Interviewer: The target is an Activator of Hsp90 ATPase-like protein from the Bacteroidota/Chlorobiota group: METLEFKIRIKASAEKIWSVLWDDETYKKWTGVFCEGSYTITDWNQGDKVHFMSPSGEGMYSIIETKVLNEYMAFKHLGEIKDFEELPINEETKKWSGAMETYRLIPDDEFIDLVAQIDTVEKYIDYYKEVFPKGLEVVKELSEAGE

The starting binder is a nanobody, numbered sequentially along its chain: EVQLVESGGGLVQPGGSLRLSCAASGFTFNNYADSWVRQAPGKGLEWIGRIFLGGITDYNPSLKSLVTISRDNSKNTLYLQMNSLRAEDTATYYCARQKAWIFYNGLRYSPEFDYWGQGTTVTVSS

Where do they meet?

Designer: The binder's CDR3 loop, from W101 to R108, lies across target strands carrying M53, M60, H77 and E80, and reaches helical Y124 and Y127. CDR2 meets that same helix, while CDR1 sits at the edge of the site. All structures and binding outcomes here come from a structure prediction model, not from measurement.

Interviewer: What does F103->N do in the binder's CDR3?

Designer: It is expected to make a much weaker binder than the start. The phenylalanine rests against target C35, M53, S54, E58 and G59, whereas asparagine leaves no reliable bound arrangement. A small polar amide probably cannot cover the surface the ring does.

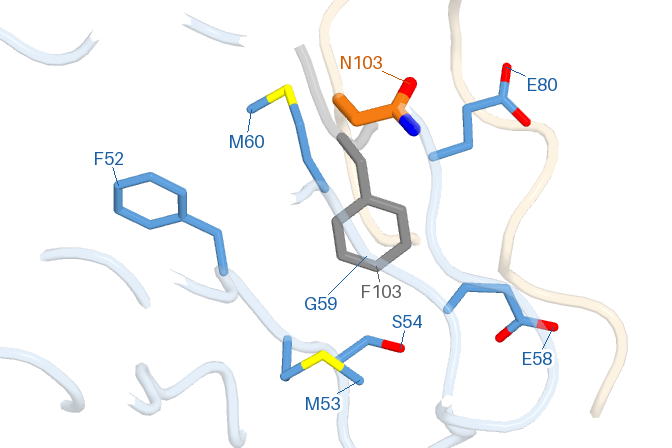
F103->N near target M53, S54 and E58, with the old side chain gray, the new one orange and target residues blue. Throughout, dashed lines are the polar contacts of just the one model drawn; the discussion ignores those that don't recur across predictions.

Interviewer: And N105->V, two residues along?

Designer: A much weaker binder is expected here too. Asparagine sits among target W96, V121 and Y124 and hydrogen-bonds to T120. The variant cannot be placed with confidence, perhaps because valine's side chain has no way to make that bond.

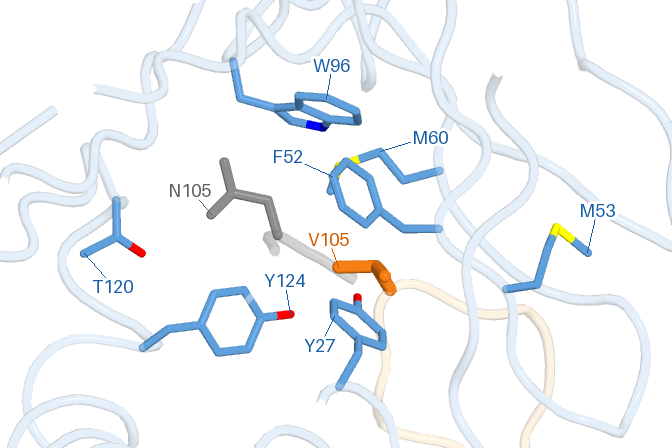
N105->V with target W96, T120 and Y124.

Interviewer: What about L53->F in CDR2?

Designer: That is expected to be a weaker binder. Leucine leans on Y127 and E130 of the target helix. The larger, rigid ring may fit poorly there, though its placement is too uncertain to say.

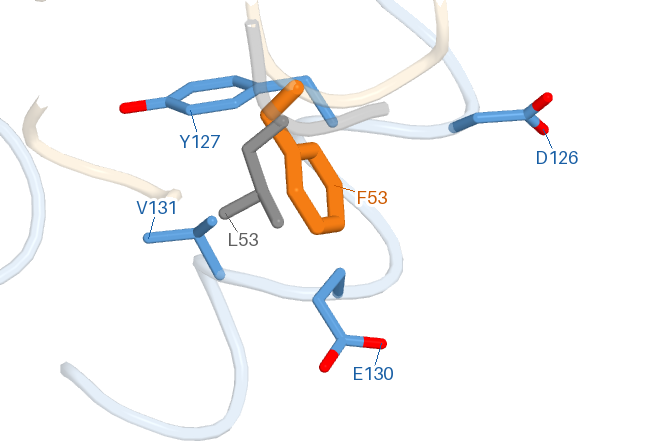
L53->F beside target Y127 and E130.

Interviewer: How does G54->R in CDR2 fare together with W101->L in CDR3?

Designer: The pair is expected to give a far weaker binder. Glycine only grazes target D126, Y127 and E130, while tryptophan covers C35, S54, S56 and E58. No dependable complex emerges, and this trial cannot separate adding a bulky charge from removing a ring.

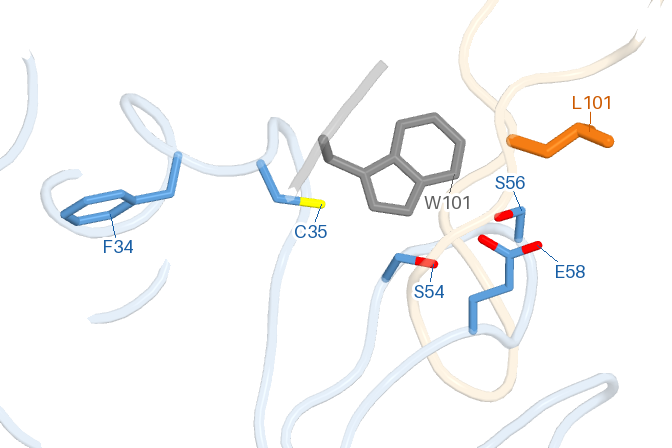
W101->L with target C35, S54, S56 and E58.

Interviewer: Suppose N31->A in CDR1 accompanies N105->V?

Designer: Again the expectation is a much weaker binder. N31 only skims target residues G32 to E36, and the variant has no trustworthy pose. Valine already does badly alone, so this says little about alanine. The start remains the working design.

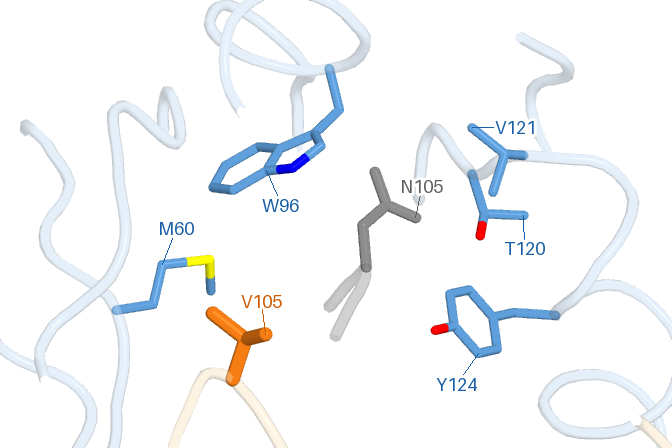
N105->V among target W96, T120, V121 and Y124.

Interviewer: What happens with G106->L in CDR3?

Designer: It is expected to be a stronger binder and becomes the working design. Glycine merely brushes target Y124, but leucine reaches E80 and W96, plausibly burying surface that lay unused. Even glutamate has a carbon stem for it to rest on. Elsewhere, binder I56 gains target K123, and binder W101 loses S54.

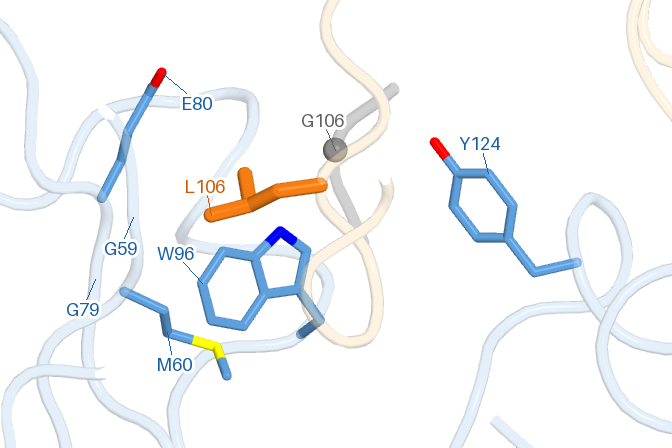
G106->L with target E80, W96 and Y124.

Interviewer: From there, what do Y104->L and L106->W do together?

Designer: They are expected to make a weaker binder. Leucine at 104 keeps target M60, H77 and I118, but loses A99, E101 and tyrosine's hydrogen bonds to the M100 and D119 backbone, while its own backbone gains a bond to T120. Tryptophan at 106 keeps target E80 and trades W96 for G59. Either change could contribute.

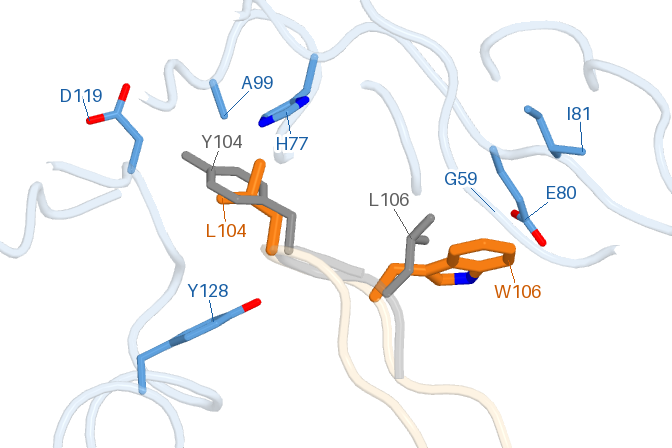
Y104->L and L106->W with target G59, H77, E80 and D119.

Interviewer: And Y104->L by itself?

Designer: Against the working design, a much weaker binder is expected. Tyrosine's packing and hydrogen bonds on the target strands give way to an unresolved pose, suggesting leucine fits this spot poorly. The contacts do not explain why the double change suffers less.

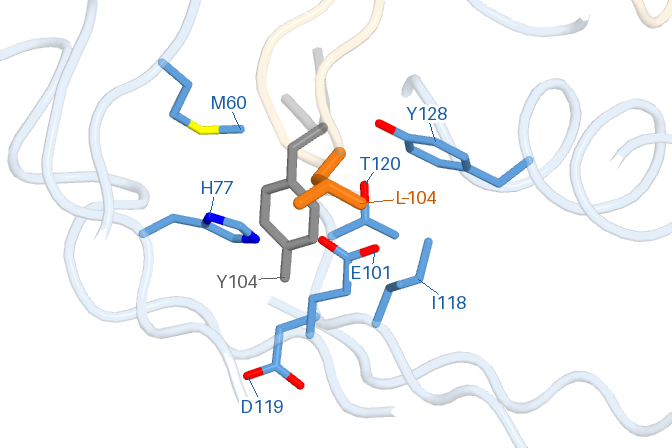
Y104->L near target M60, H77, I118 and D119.

Interviewer: What does W101->L do alone?

Designer: This variant is expected to be a far weaker binder. In the working design, tryptophan touches target C35 and E58 and hydrogen-bonds to E58. Leucine offers neither a broad face nor a side-chain donor, which may be why the complex becomes uncertain.

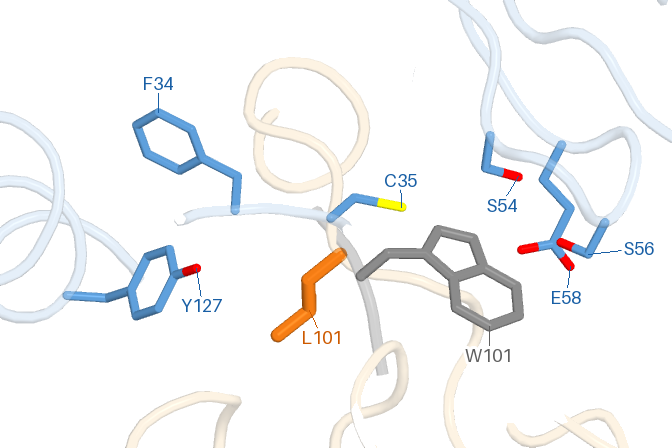
W101->L beside target C35 and E58.

Interviewer: How about a charge, with L106->R?

Designer: The expected result is a weaker binder, so leucine stays. Arginine forms salt bridges with target E80 and E92 but gives up W96. Hydrogen bonds from binder N31 to target F34 and binder Y104 to target Y128 also go. Charge pairs compete with water and may not repay those losses.

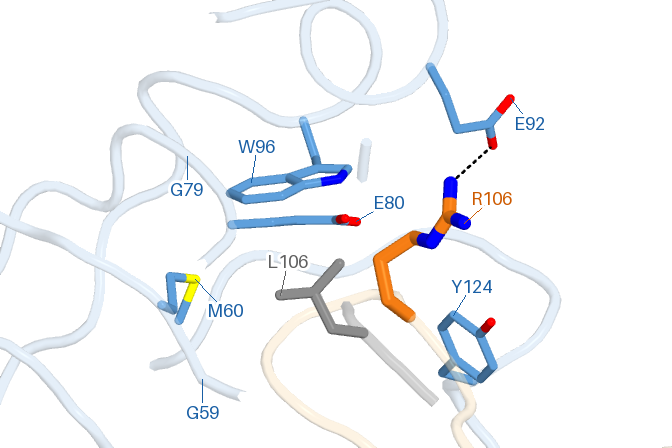
L106->R with target E80, E92 and W96.

Interviewer: What comes of I56->Q in CDR2 with W101->T?

Designer: Together they are expected to yield a much weaker binder. Isoleucine lies against target K123 and Y124, and tryptophan against C35 and E58, but their polar replacements have no convincing placement. Losing the ring might be enough, given the leucine result, though neither change is isolated.

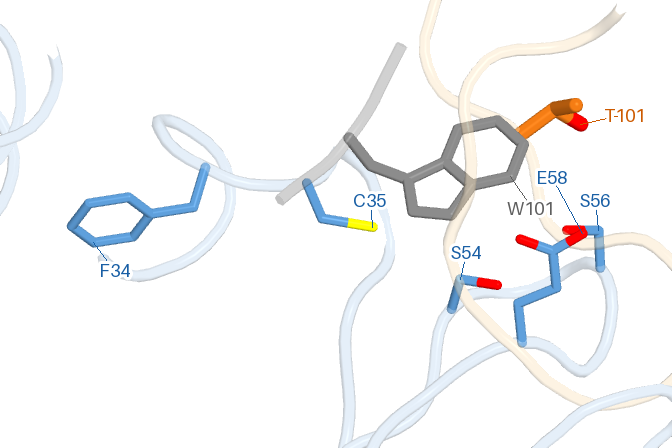
W101->T near target C35, S56 and E58.

Interviewer: And E112->Q, farther along CDR3?

Designer: This is expected to be a stronger binder, and the change joins the working design. Neither residue holds a lasting contact with the target, and binder N31 loses its bond to the target F34 backbone, so contacts do not explain the gain. Removing a negative charge might suit a site rich in acidic residues.

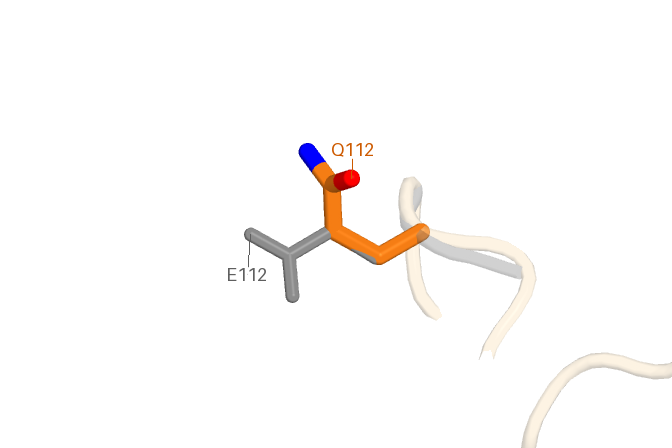
E112->Q, with no target residue close enough to draw.

Interviewer: What does G54->A do in CDR2?

Designer: It is expected to produce a weaker binder. Alanine presses on target D126 and Y127, which glycine hardly reaches. Binder N105 gains target V121, but binder I102 loses Y128. The added methyl may shift how the loops sit, so closer contact need not help.

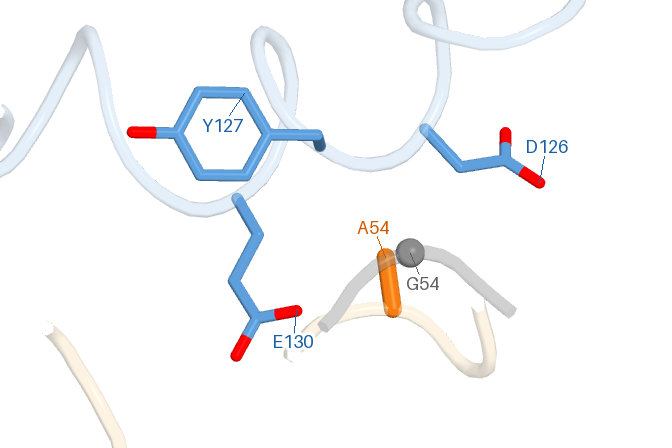
G54->A beside target D126, Y127 and E130.

Interviewer: And I56->Y in the same loop?

Designer: A far weaker binder is expected. In the working design isoleucine rests on target Y124, whereas tyrosine meets K123 instead. Binder I102 also loses target F34. New hydrogen bonds from binder N73 to target E130 and the binder L107 backbone to Y124 apparently do not offset the disturbed packing.

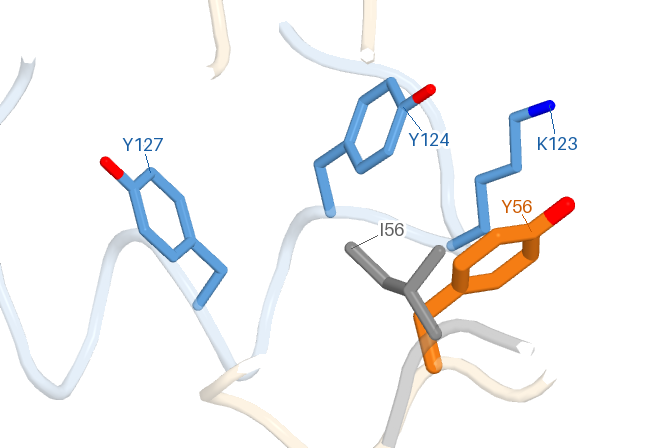
I56->Y with target K123, Y124 and Y127.

Interviewer: What about N31->W in CDR1 with Y104->I in CDR3?

Designer: The combination is expected to be a stronger binder, and both changes enter the working design. Asparagine's bond to the target E36 backbone gives way to tryptophan bonding to the G32 backbone and covering C35 and E36. Isoleucine loses tyrosine's bonds to target M100 and D119 but contacts M60, H77, E101 and I118, while binder N105 picks up a bond to the D119 backbone. Tyrosine is therefore replaceable in this setting, although neither change can take the credit alone.

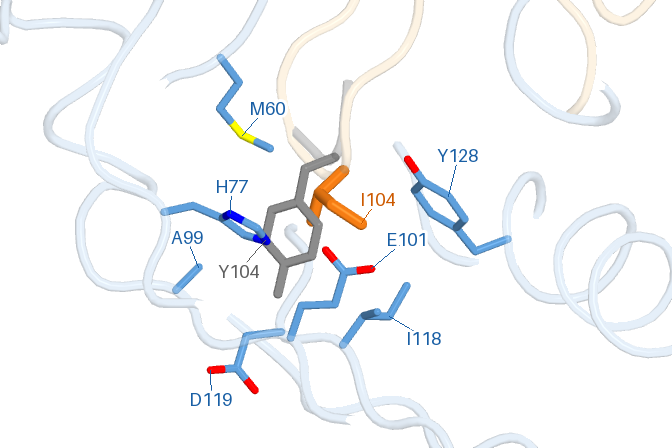
Y104->I among target M60, H77, E101 and I118.

Interviewer: How does F103->V fare on that design?

Designer: It is expected to be a much weaker binder. Phenylalanine spans target F52, M53, S54, E58, G59 and M60, of which valine keeps only F52 and G59. Binder W31, I104 and N105 lose contacts too. Taken with the asparagine trial, this suggests the position needs size as well as hydrophobicity.

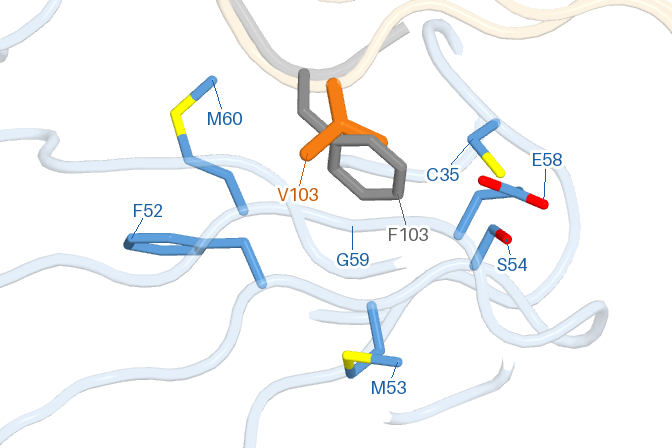
F103->V with target F52, M53, G59 and M60.

Interviewer: What about its neighbor, I102->S?

Designer: The prediction is for a much weaker binder. Isoleucine nestles among the target's aromatic F34, Y124, Y127 and Y128, and with serine no clear pose appears. A short polar side chain probably leaves that hydrophobic hollow unfilled.

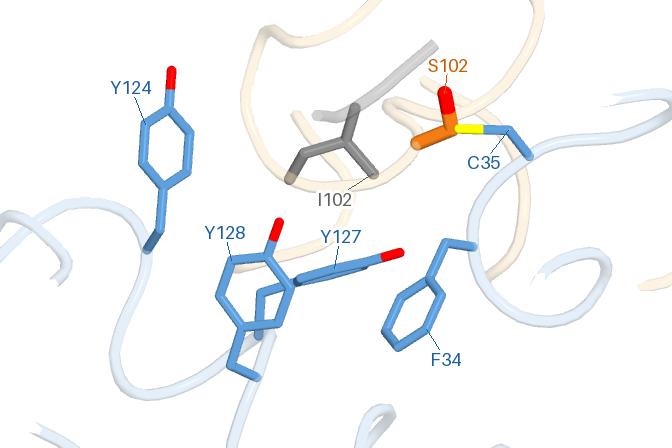
I102->S among target F34, Y124, Y127 and Y128.

Interviewer: And N105->P?

Designer: That is expected to be a far weaker binder. Asparagine now touches target W96 and hydrogen-bonds to T120 and the backbone of D119 and V121. The proline variant cannot be positioned reliably. Like valine, proline lacks the side-chain amide, and it may also distort the loop.

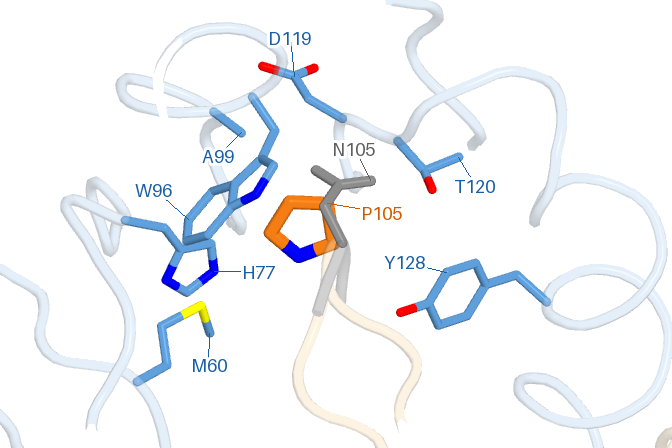
N105->P near target W96, D119 and T120.

Interviewer: Which design is best overall?

Designer: The one carrying N31->W, Y104->I, G106->L and E112->Q, which is expected to be a much stronger binder than the start and has a confidently predicted interface: EVQLVESGGGLVQPGGSLRLSCAASGFTFNWYADSWVRQAPGKGLEWIGRIFLGGITDYNPSLKSLVTISRDNSKNTLYLQMNSLRAEDTATYYCARQKAWIFINLLRYSPQFDYWGQGTTVTVSS

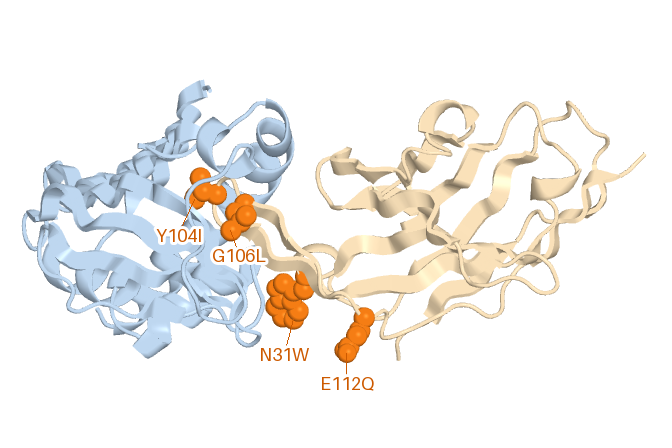
The whole final complex, with the target pale blue, the binder pale orange and side chains that differ from the start as orange spheres.

Interviewer: So what does this target want from a binder?

Designer: The predictions favor an interface carried by CDR3. They prefer broad rings at binder 101 and 103, over target C35, S54 and E58, and isoleucine at 102 in the target's aromatic cluster. At binder 105 they favor asparagine, bonding around target T120, and at 106 leucine, which ends up against target M60 and E80. Binder 104, facing target M60 and H77, accepts tyrosine, or isoleucine when paired with tryptophan at 31. Neutral glutamine is preferred to glutamate at 112. Binder R108 pairs with target E80 and E92, though no trial tests it.

They disfavor shrinking the side chains at 101 to 103, removing the amide at 105, leucine at 104, arginine at 106, and extra bulk at 53, 54 or 56, where CDR2 meets the target helix. An added salt bridge or hydrogen bond is not predicted to be enough when existing packing is lost.